User: The target is sex-regulated protein janus-B: MASLSTIKDVDIDPSGVFKYILIEATDKATRESKMIVRGYGKCPYHADILDSVKEKETKDSKFKCVGGGRINHDNDNKKILVYGYSVGYGKADHQITVDILKKDYPEYKIEFSDEGY

The starting design is an antibody Fv: VH: QVQLQQSGPGLVKPSQTLSLTCGISGDSVTGAGVTWNWLRQSPSRGLEWLGRTVYLVMWNNDYAVSMKSRITINPDTSRNQFSLQLNSVTPEDTAVYYCARQRFNGKTGFEIGIDVWGRGTLVTVSS VL: QSVLTQPPSASGTPGQRVTISCSGSSSNVGKVNVNWYQQVPGKPPKLLIYYNNKRPSGVSDRFSGSKSGTSASLAISGLQSEDEADYYCEAPERRTDALVFGGGTKLTVL

The two are predicted to dock like this:
């Protein structure tokens, strides 16, 4: 429990269009888990995001990518759009991502779209 | 039914830009559940995937790591086609180039496969 | 940097069963689905098998696919002279979302 509480639920770039992954973080000792959202424009591939999380976060937890996509973070208009997929990791459940993002961005309009599927 | 029609020059000089176009009939470049891909094939390298464009909310492009600095794929919705530009070519870029449609599962995002191929365009890079 | 390894050639006689392997690793073939393509000389590739073992409409049930561990296999039963072609396996690369092809197997019908 304490190990998971040190891991942010959301860490995404403050603006722009970038790849994101939905991650199941599991505490190795308690076996409890939560979903976390990570996305960075500096990461050209979904796997780079996962590598960054594994390097940066505690070794007391394990991290599994459960799907990917993209985020359009329009900070100026307080809007976030979640969409897309990863060929390698599959499509994230964007509803879970939106629900997580809403807790960190309560004043934003946050939506997902499956347009083009 | 769905057909892909390739066009472009077959001879390109080193350091120039290779440009090819793929016209689509029987489907739409903005169609759901599909991606639009360029590949090439040579005796020395076999089949190589070069990149794709796909309409998911907006246009999204993916490129092979080895090509990323030199390649551009552009959709053209008004002409229902997509193009390949490969800059700064060398003789190692000599190959048969294919445009292709890949399908994917809309629920999972996983690929189903490349089910439609263009006829191929031999591009020779030579001085 | 995933690699899909196929034997460069295979052969059989009409009516026999032939298999073609596609070897990968636990990080690619072990995690993702494998597709197979047939390429008759002078023509583009044709999708033969997808999702490891599914046949598109119009592909003969003489063609079957399987995957076990880090290896995939294409089987051709009742071999016919028109099966003489190059066969490629393909899988996505999880790290880059690229499509990766095996080196191809030239099947000769003797």
């Amino acid at each position: 429990m304490a190990s998971l509480s040190t891991i942010k639920d959301v860490d995404i770039d403050p603006s722009g269009v970038f790849k994101y992954i939905l991650i199941e973080a599991t505490d190795k000792a308690t076996r409890e888990s939560k979903m976390i959202v990570r996305g960075y424009g500096k990461c050209p591939y979904h796997a780079d995001i996962l590598d960054s999380v594994k390097e940066k976060e505690t070794k007391d937890s394990k991290f599994k990518c459960v799907g990917g996509g993209r985020i359009n973070h329009d900070n100026d208009n307080k809007k976030i759009l979640v969409y897309g997929y990863s060929v390698g990791y599959g499509k994230a459940d964007h509803q879970i991502t939106v629900d997580i993002l809403k807790k960190d961005y309560p004043e934003y309009k946050i939506e997902f779209s499956d347009e083009g599927y | 039914q769905v057909q892909l029609q390739q066009s472009g020059p077959g001879l390109v000089k080193p350091s120039q830009t290779l440009s090819l176009t793929c016209g689509i009939s029987g489907d739409s470049v903005t169609g759901a559940g599909v991606t639009w891909n360029w590949l090439r094939q040579s005796p020395s390298r076999g089949l190589e995937w070069l990149g794709r464009t796909v309409y998911l909310v907006m246009w999204n492009n993916d490129y092979a790591v080895s090509m990323k600095s030199r390649i551009t794929i552009n959709p053209d919705t008004s002409r229902n086609q997509f193009s390949l530009q490969l800059n700064s070519v060398t003789p190692e870029d000599t190959a048969v180039y294919y445009c292709a449609r890949q399908r994917f599962n809309g629920k999972t995002g996983f690929e189903i496969g490349i089910d439609v191929w263009g006829r191929g365009t031999l591009v020779t890079v030579s001085s | 940097q995933s690699v899909l390894t196929q034997p460069p050639s295979a052969s059989g006689t009409p009516g026999q069963r032939v298999t073609i392997s596609c070897s990968g690793s636990s990080s690619n073939v072990g995690k993702v689905n494998v597709n197979w393509y047939q390429q008759v000389p002078g023509k583009p590739p044709k999708l033969l098998i997808y999702y490891n073992n599914k046949r598109p409409s119009g592909v003969s049930d003489r063609f079957s696919g399987s995957k076990s561990g880090t290896s995939a296999s294409l089987a051709i039963s009742g071999l016919q002279s028109e099966d003489e072609a190059d066969y490629y396996c393909e899988a996505p690369e999880r790290r880059t979302d690229a499509l990766v092809f095996g080196g191809g197997t030239k099947l000769t019908v003797l």

How does it sit on the target?

Model: All structures and outcomes here are computed, not measured. Numbering runs sequentially along each chain, without an antibody scheme.

Heavy CDR-H1 and CDR-H2 meet the target's tail, Glu115 to Tyr117, and its Tyr83 and Tyr85. Heavy framework Asp62 forms salt bridges with target Lys19 and Arg70. CDR-H3 and CDR-L3 share the target loop from Tyr85 to Lys91, and CDR-L3 also reaches the stretch from target Tyr45 to Asp51.

User: Is heavy Glu111 to Pro predicted to improve on the start?

Model: Yes, an improvement, and it becomes the running best. This CDR-H3 glutamate has no lasting target contact, whereas proline rests against target Val87. A nonpolar ring probably suits valine better and may also stiffen the binder's loop.

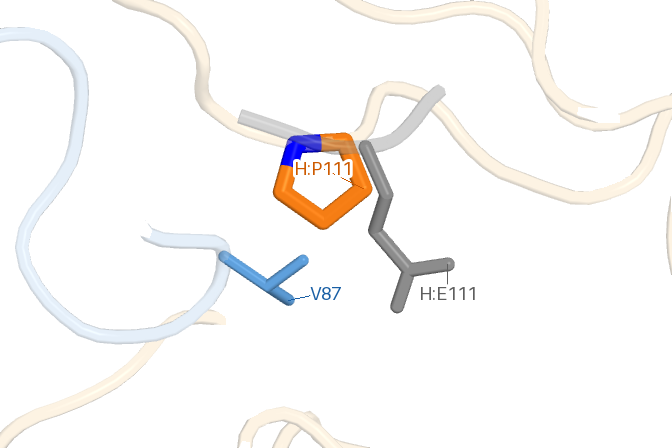
Heavy Glu111 to Pro beside target Val87, with the old side chain gray, the new one orange and the target blue. In every panel, a dashed line is a polar contact in that particular model; the discussion ignores those that don't recur across predictions.

User: Does light Val32 to Leu give the target a stronger partner?

Model: Yes, a stronger predicted partner, so it is kept. In CDR-L1, valine only grazes target Gly88, while the longer leucine settles against it, plausibly closing a gap. Light Asp97 also gains a salt bridge with target Lys19.

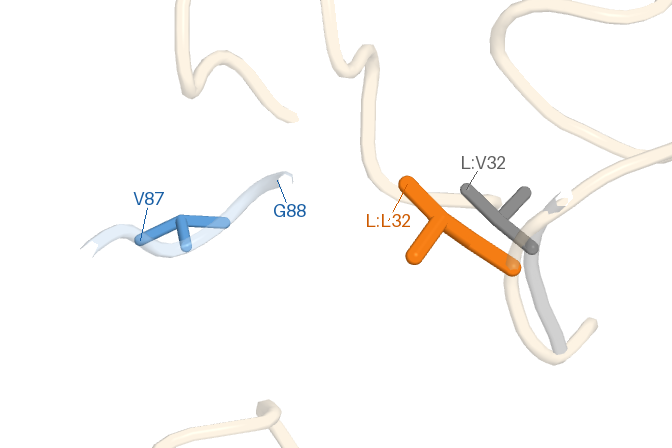
Light Val32 to Leu with target Val87 and Gly88.

User: Heavy Phe110 to Leu: gain, loss or wash?

Model: A predicted loss, so phenylalanine stays. Its CDR-H3 ring covers target Tyr89 and Gly90, but leucine reaches only the glycine, suggesting that the broad aromatic face matters. The salt bridge from light Arg95 to target Asp48 also goes.

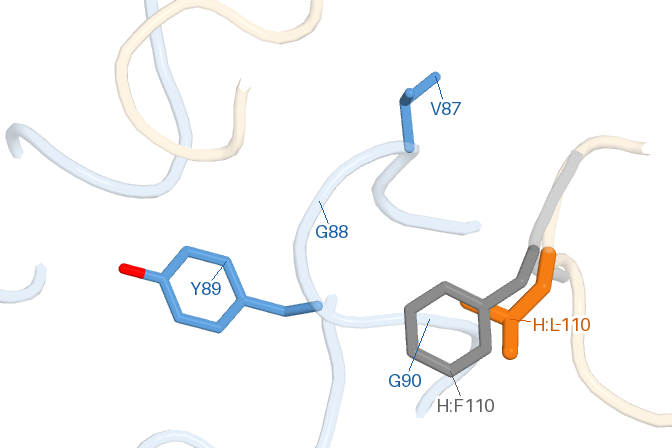
Heavy Phe110 to Leu with target Val87 through Gly90.

User: Is light Arg94 to Gln predicted to improve on the running best?

Model: No, it is roughly equal and is set aside. Either CDR-L3 residue hydrogen-bonds to the target's Gly88 backbone and lies against its Gly88 and Tyr89, so the charge seems dispensable. A new hydrogen bond from heavy Lys68 to target Tyr45 brings no evident benefit.

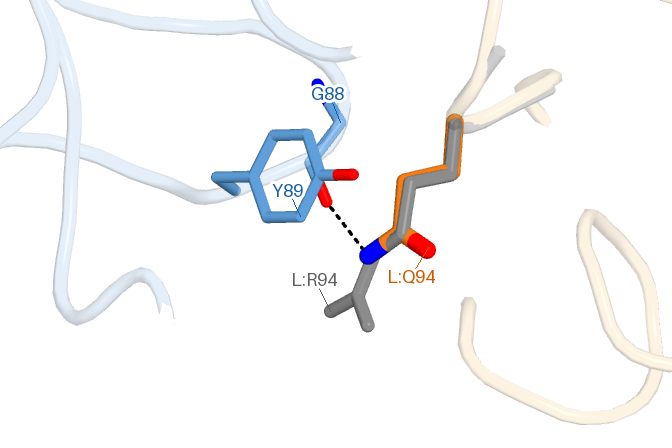
Light Arg94 to Gln with target Gly88 and Tyr89.

User: Do heavy Asn60 to Asp, heavy Gln102 to Leu and light Arg95 to Lys together make a stronger partner?

Model: Yes, a stronger one by prediction, and all three carry forward. In CDR-H2, asparagine hydrogen-bonds to target Arg70; aspartate makes a salt bridge there and also leans on and hydrogen-bonds to target Tyr83. Heavy position 102, in CDR-H3, has no stable contact either way. In CDR-L3, lysine gives up arginine's salt bridges to target Asp48 and Asp51 and only skims target Tyr45 and Ala47.

Light Asp97 gains contacts with target Tyr45 and His46, while heavy Tyr55, heavy Val57 and light Thr96 lose some packing. The new charge pair is an appealing explanation, but no substitution is isolated.

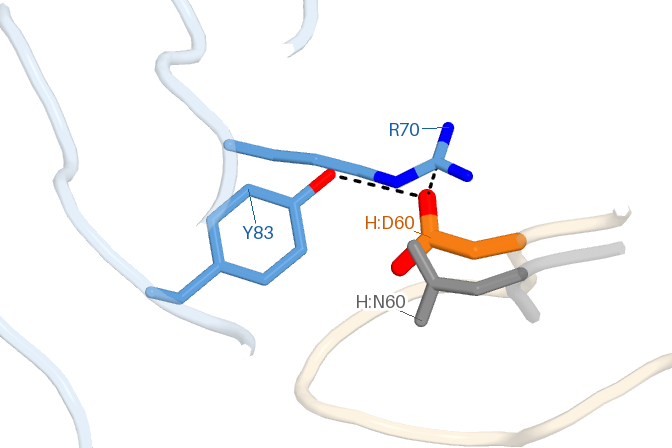
Heavy Asn60 to Asp with target Arg70 and Tyr83.

User: Light Arg94 to Gln on this new background: gain, loss or wash?

Model: A predicted wash, so arginine remains. Glutamine again preserves the contacts with target Gly88 and Tyr89. Light Asp97 adds a hydrogen bond to target Ser86, to little effect.

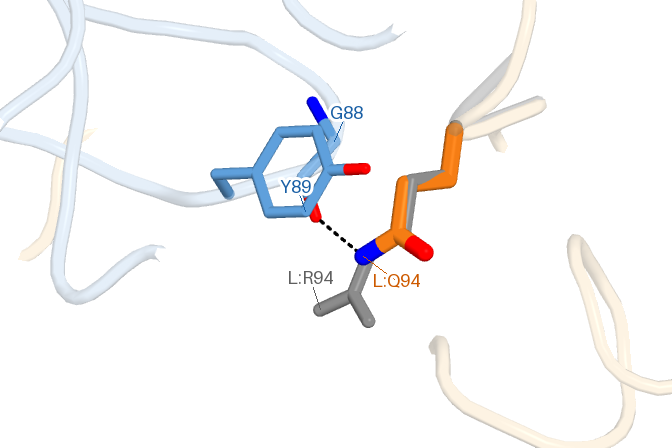
Light Arg94 to Gln beside target Gly88 and Tyr89.

User: Is heavy Met58 to Ile an expected improvement?

Model: No, roughly equal, and methionine stays. Both sit against target Tyr83 from CDR-H2, and isoleucine exchanges target Asn72 for Val17, apparently an even trade.

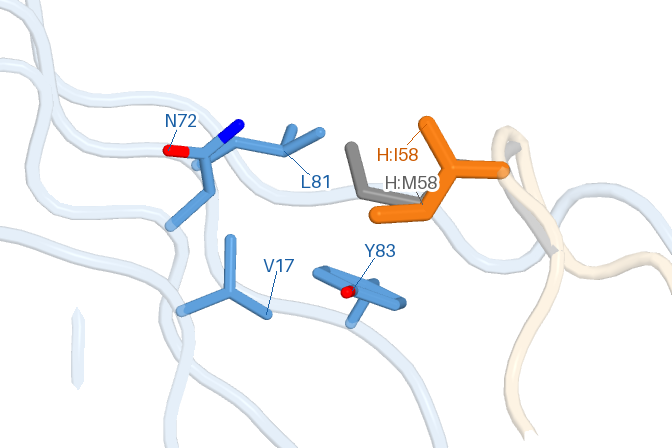
Heavy Met58 to Ile with target Val17, Asn72, Leu81 and Tyr83.

User: Is the mutant combining heavy Phe104 to Trp, light Val29 to Ile and light Arg94 to Gln a stronger partner?

Model: No, it is modelled as equivalent and is not kept. In CDR-H3, tryptophan meets target Tyr85 and Tyr117 as phenylalanine does, so the larger ring finds nothing new. Light position 29 stays off the interface, and glutamine repeats arginine's contacts. The heavy Val65 backbone gains a hydrogen bond to target Tyr45, while heavy Ala32 leaves target Tyr117.

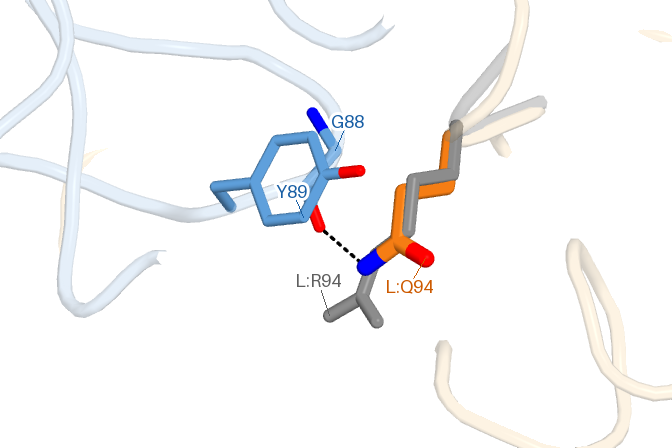
Light Arg94 to Gln near target Gly88 and Tyr89.

User: Light Val29 to Ile alone: gain, loss or wash?

Model: A computed wash, leaving the running best unchanged. Neither residue at this CDR-L1 position holds a contact with the target.

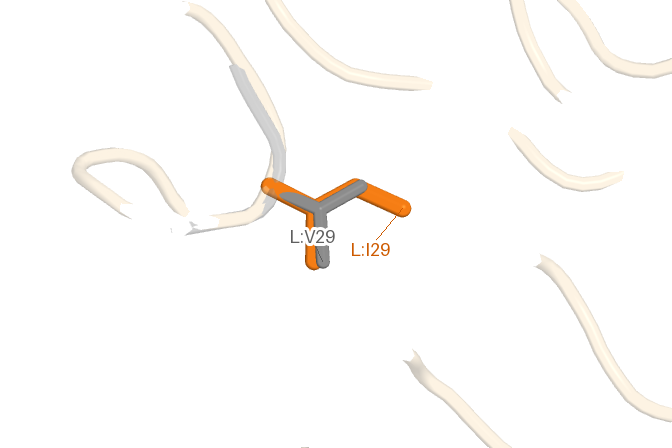
Light Val29 to Ile, with no target residue near enough to draw.

User: Is heavy Asp60 to Arg with heavy Gly109 to Val an improvement?

Model: No, a large predicted step backward, and both are dropped. The mutant cannot be placed reliably on the target, so its contacts are unknown. Arginine would put a positive charge where aspartate pairs with target Arg70. Valine would add bulk where the CDR-H3 glycine brushes target Tyr85, Ser86 and Lys91. Either or both could be responsible.

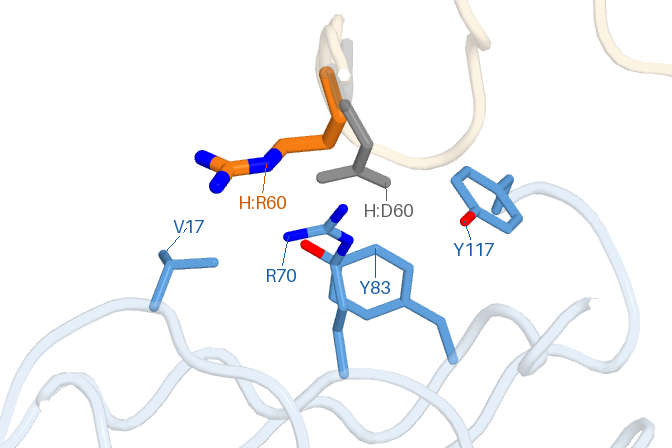
Heavy Asp60 to Arg with target Val17, Arg70, Tyr83 and Tyr117.

User: Does heavy Ala32 to Ser make a stronger partner?

Model: No, an equivalent one in the prediction, so alanine stays. Both CDR-H1 residues lie against target Gly116 and Tyr117, and the hydroxyl finds no hydrogen bond there. Heavy Val57 regains contact with target Tyr83.

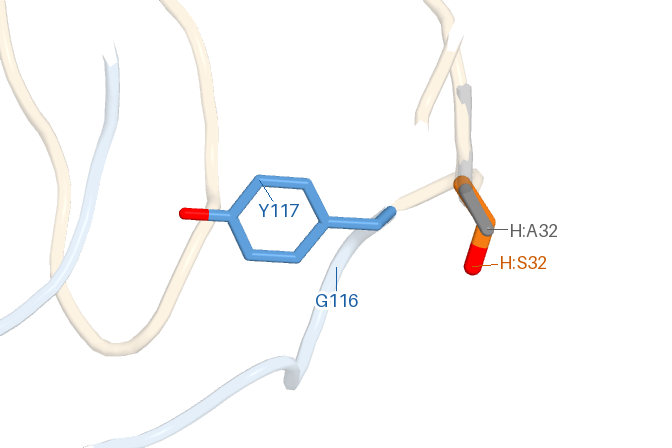
Heavy Ala32 to Ser with target Gly116 and Tyr117.

User: Heavy Val54 to Thr: gain, loss or wash?

Model: A predicted wash, also left behind. This CDR-H2 position goes from no persistent contact to a glancing one with target Tyr85. Heavy Val57 picks up target Tyr83, but heavy Ala32 loses target Tyr117.

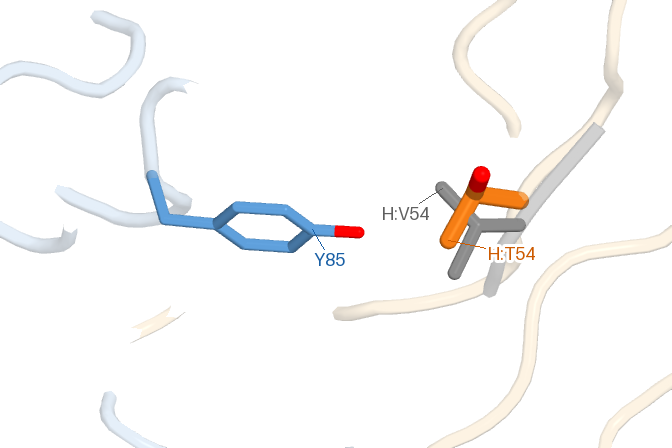
Heavy Val54 to Thr with target Tyr85.

User: Is heavy Gly33 to Ser with heavy Asn61 to Val predicted to improve matters?

Model: No, roughly equal, and neither is kept. These CDR-H1 and CDR-H2 positions bond through their backbones to target Gly116 and Arg70 respectively, which probably explains their tolerance. Serine adds a hydrogen bond to the target's Tyr117 backbone and heavy Val57 meets target Tyr83, but heavy Ala32 comes away from the target's tail.

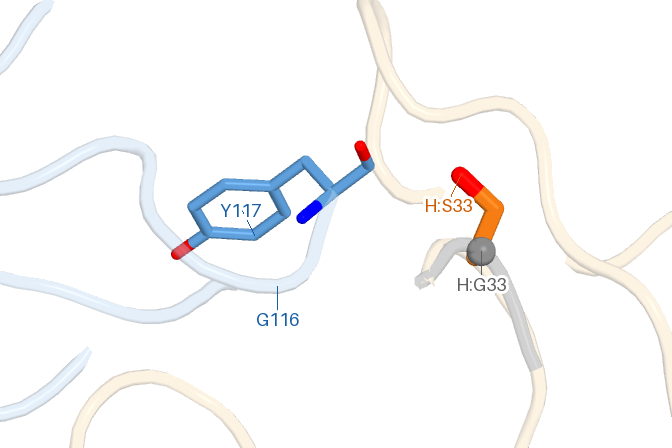
Heavy Gly33 to Ser with target Gly116 and Tyr117.

User: Do light Val29 to Ile and light Ala98 to Gly give a stronger partner?

Model: Yes, a stronger predicted partner, and the new running best. Light position 29 still makes no steady contact, and light position 98, in CDR-L3, only grazes target Val87 before and after. The gains lie elsewhere: heavy Val57 meets target Tyr83, and the backbones of heavy Tyr63 and Val65 hydrogen-bond to target Tyr45.

Since isoleucine alone is neutral, glycine is the likelier cause, perhaps by letting the Fv settle differently, though it may need the isoleucine.

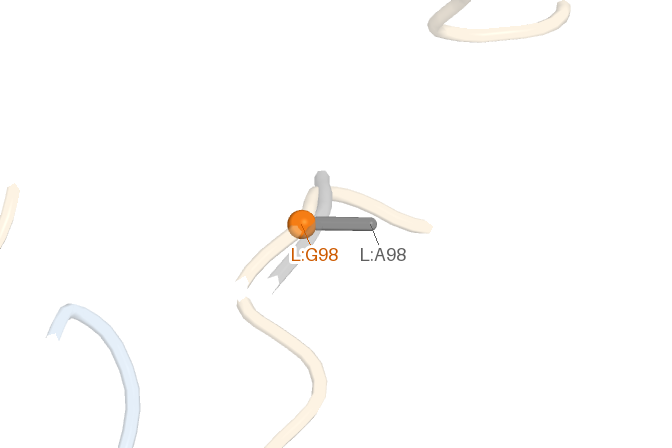
Light Ala98 to Gly, with no target residue near enough to draw.

User: Heavy Gly109 to Glu: gain, loss or wash?

Model: A predicted loss, so glycine stays. It only skims the target loop, whereas glutamate presses against target Tyr85, Lys91 and Tyr117. However, the backbone hydrogen bond between heavy Thr108 and target Lys91 disappears. The added side chain probably pushes CDR-H3 out of register.

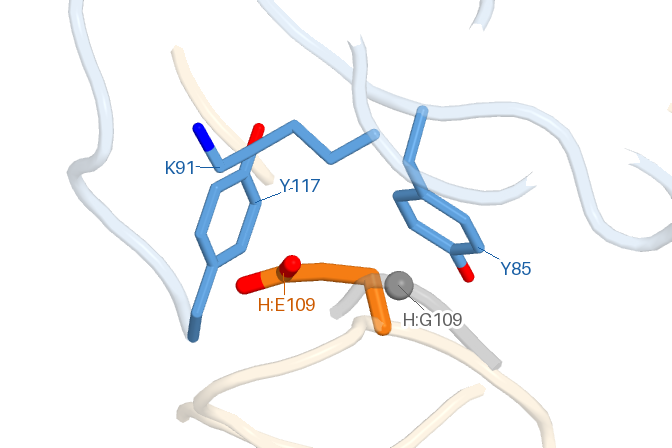
Heavy Gly109 to Glu with target Tyr85, Lys91 and Tyr117.

User: Is light Gly98 to Val an improvement on the running best?

Model: No, a predicted step backward, and it is discarded. Contact with target Val87 remains marginal. Target Tyr45 gains light Thr96 as a neighbour but loses its contact with light Asp97 and its hydrogen bond to heavy Tyr63. This fits an indirect cost of bulk at light position 98.

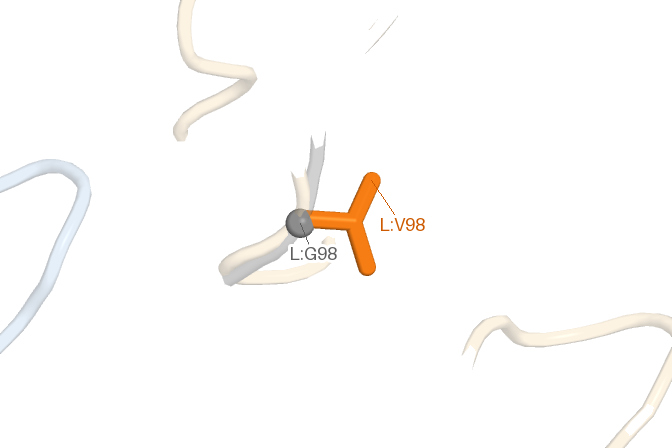
Light Gly98 to Val, with no target residue near enough to draw.

User: Which design is best overall?

Model: The one carrying heavy Asp60, Leu102 and Pro111 with light Ile29, Leu32, Lys95 and Gly98. It is predicted to be far better than the start, with a confidently modelled interface.

Its sequence is: VH: QVQLQQSGPGLVKPSQTLSLTCGISGDSVTGAGVTWNWLRQSPSRGLEWLGRTVYLVMWDNDYAVSMKSRITINPDTSRNQFSLQLNSVTPEDTAVYYCARLRFNGKTGFPIGIDVWGRGTLVTVSS VL: QSVLTQPPSASGTPGQRVTISCSGSSSNIGKLNVNWYQQVPGKPPKLLIYYNNKRPSGVSDRFSGSKSGTSASLAISGLQSEDEADYYCEAPERKTDGLVFGGGTKLTVL

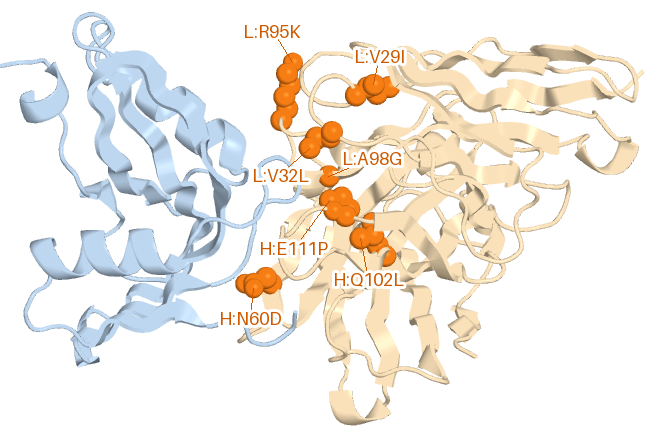
The whole final complex, with the target pale blue, the binder pale orange and side chains that differ from the start as orange spheres.

User: What does this target want from a binder?

Model: The predictions favor nonpolar cover for the target's Val87 to Gly90 stretch: proline at heavy 111, leucine at light 32 and an aromatic ring at heavy 110. Either phenylalanine or tryptophan at heavy 104 appears to serve target Tyr85 and Tyr117, while heavy Leu56, Val57 and Met58 surround target Tyr83. The favored design also faces target Lys19 and Arg70 with acidic side chains at heavy 60, heavy 62 and light 97. At light 94, arginine or glutamine supplies the hydrogen bond to target Gly88.

Glycine is favored at heavy 109 and probably light 98, where it seems to preserve backbone hydrogen bonds to target Lys91 and Tyr45. The predictions argue against bulk at those positions, against trading the heavy 110 ring for leucine and, less certainly, against a positive charge facing target Arg70.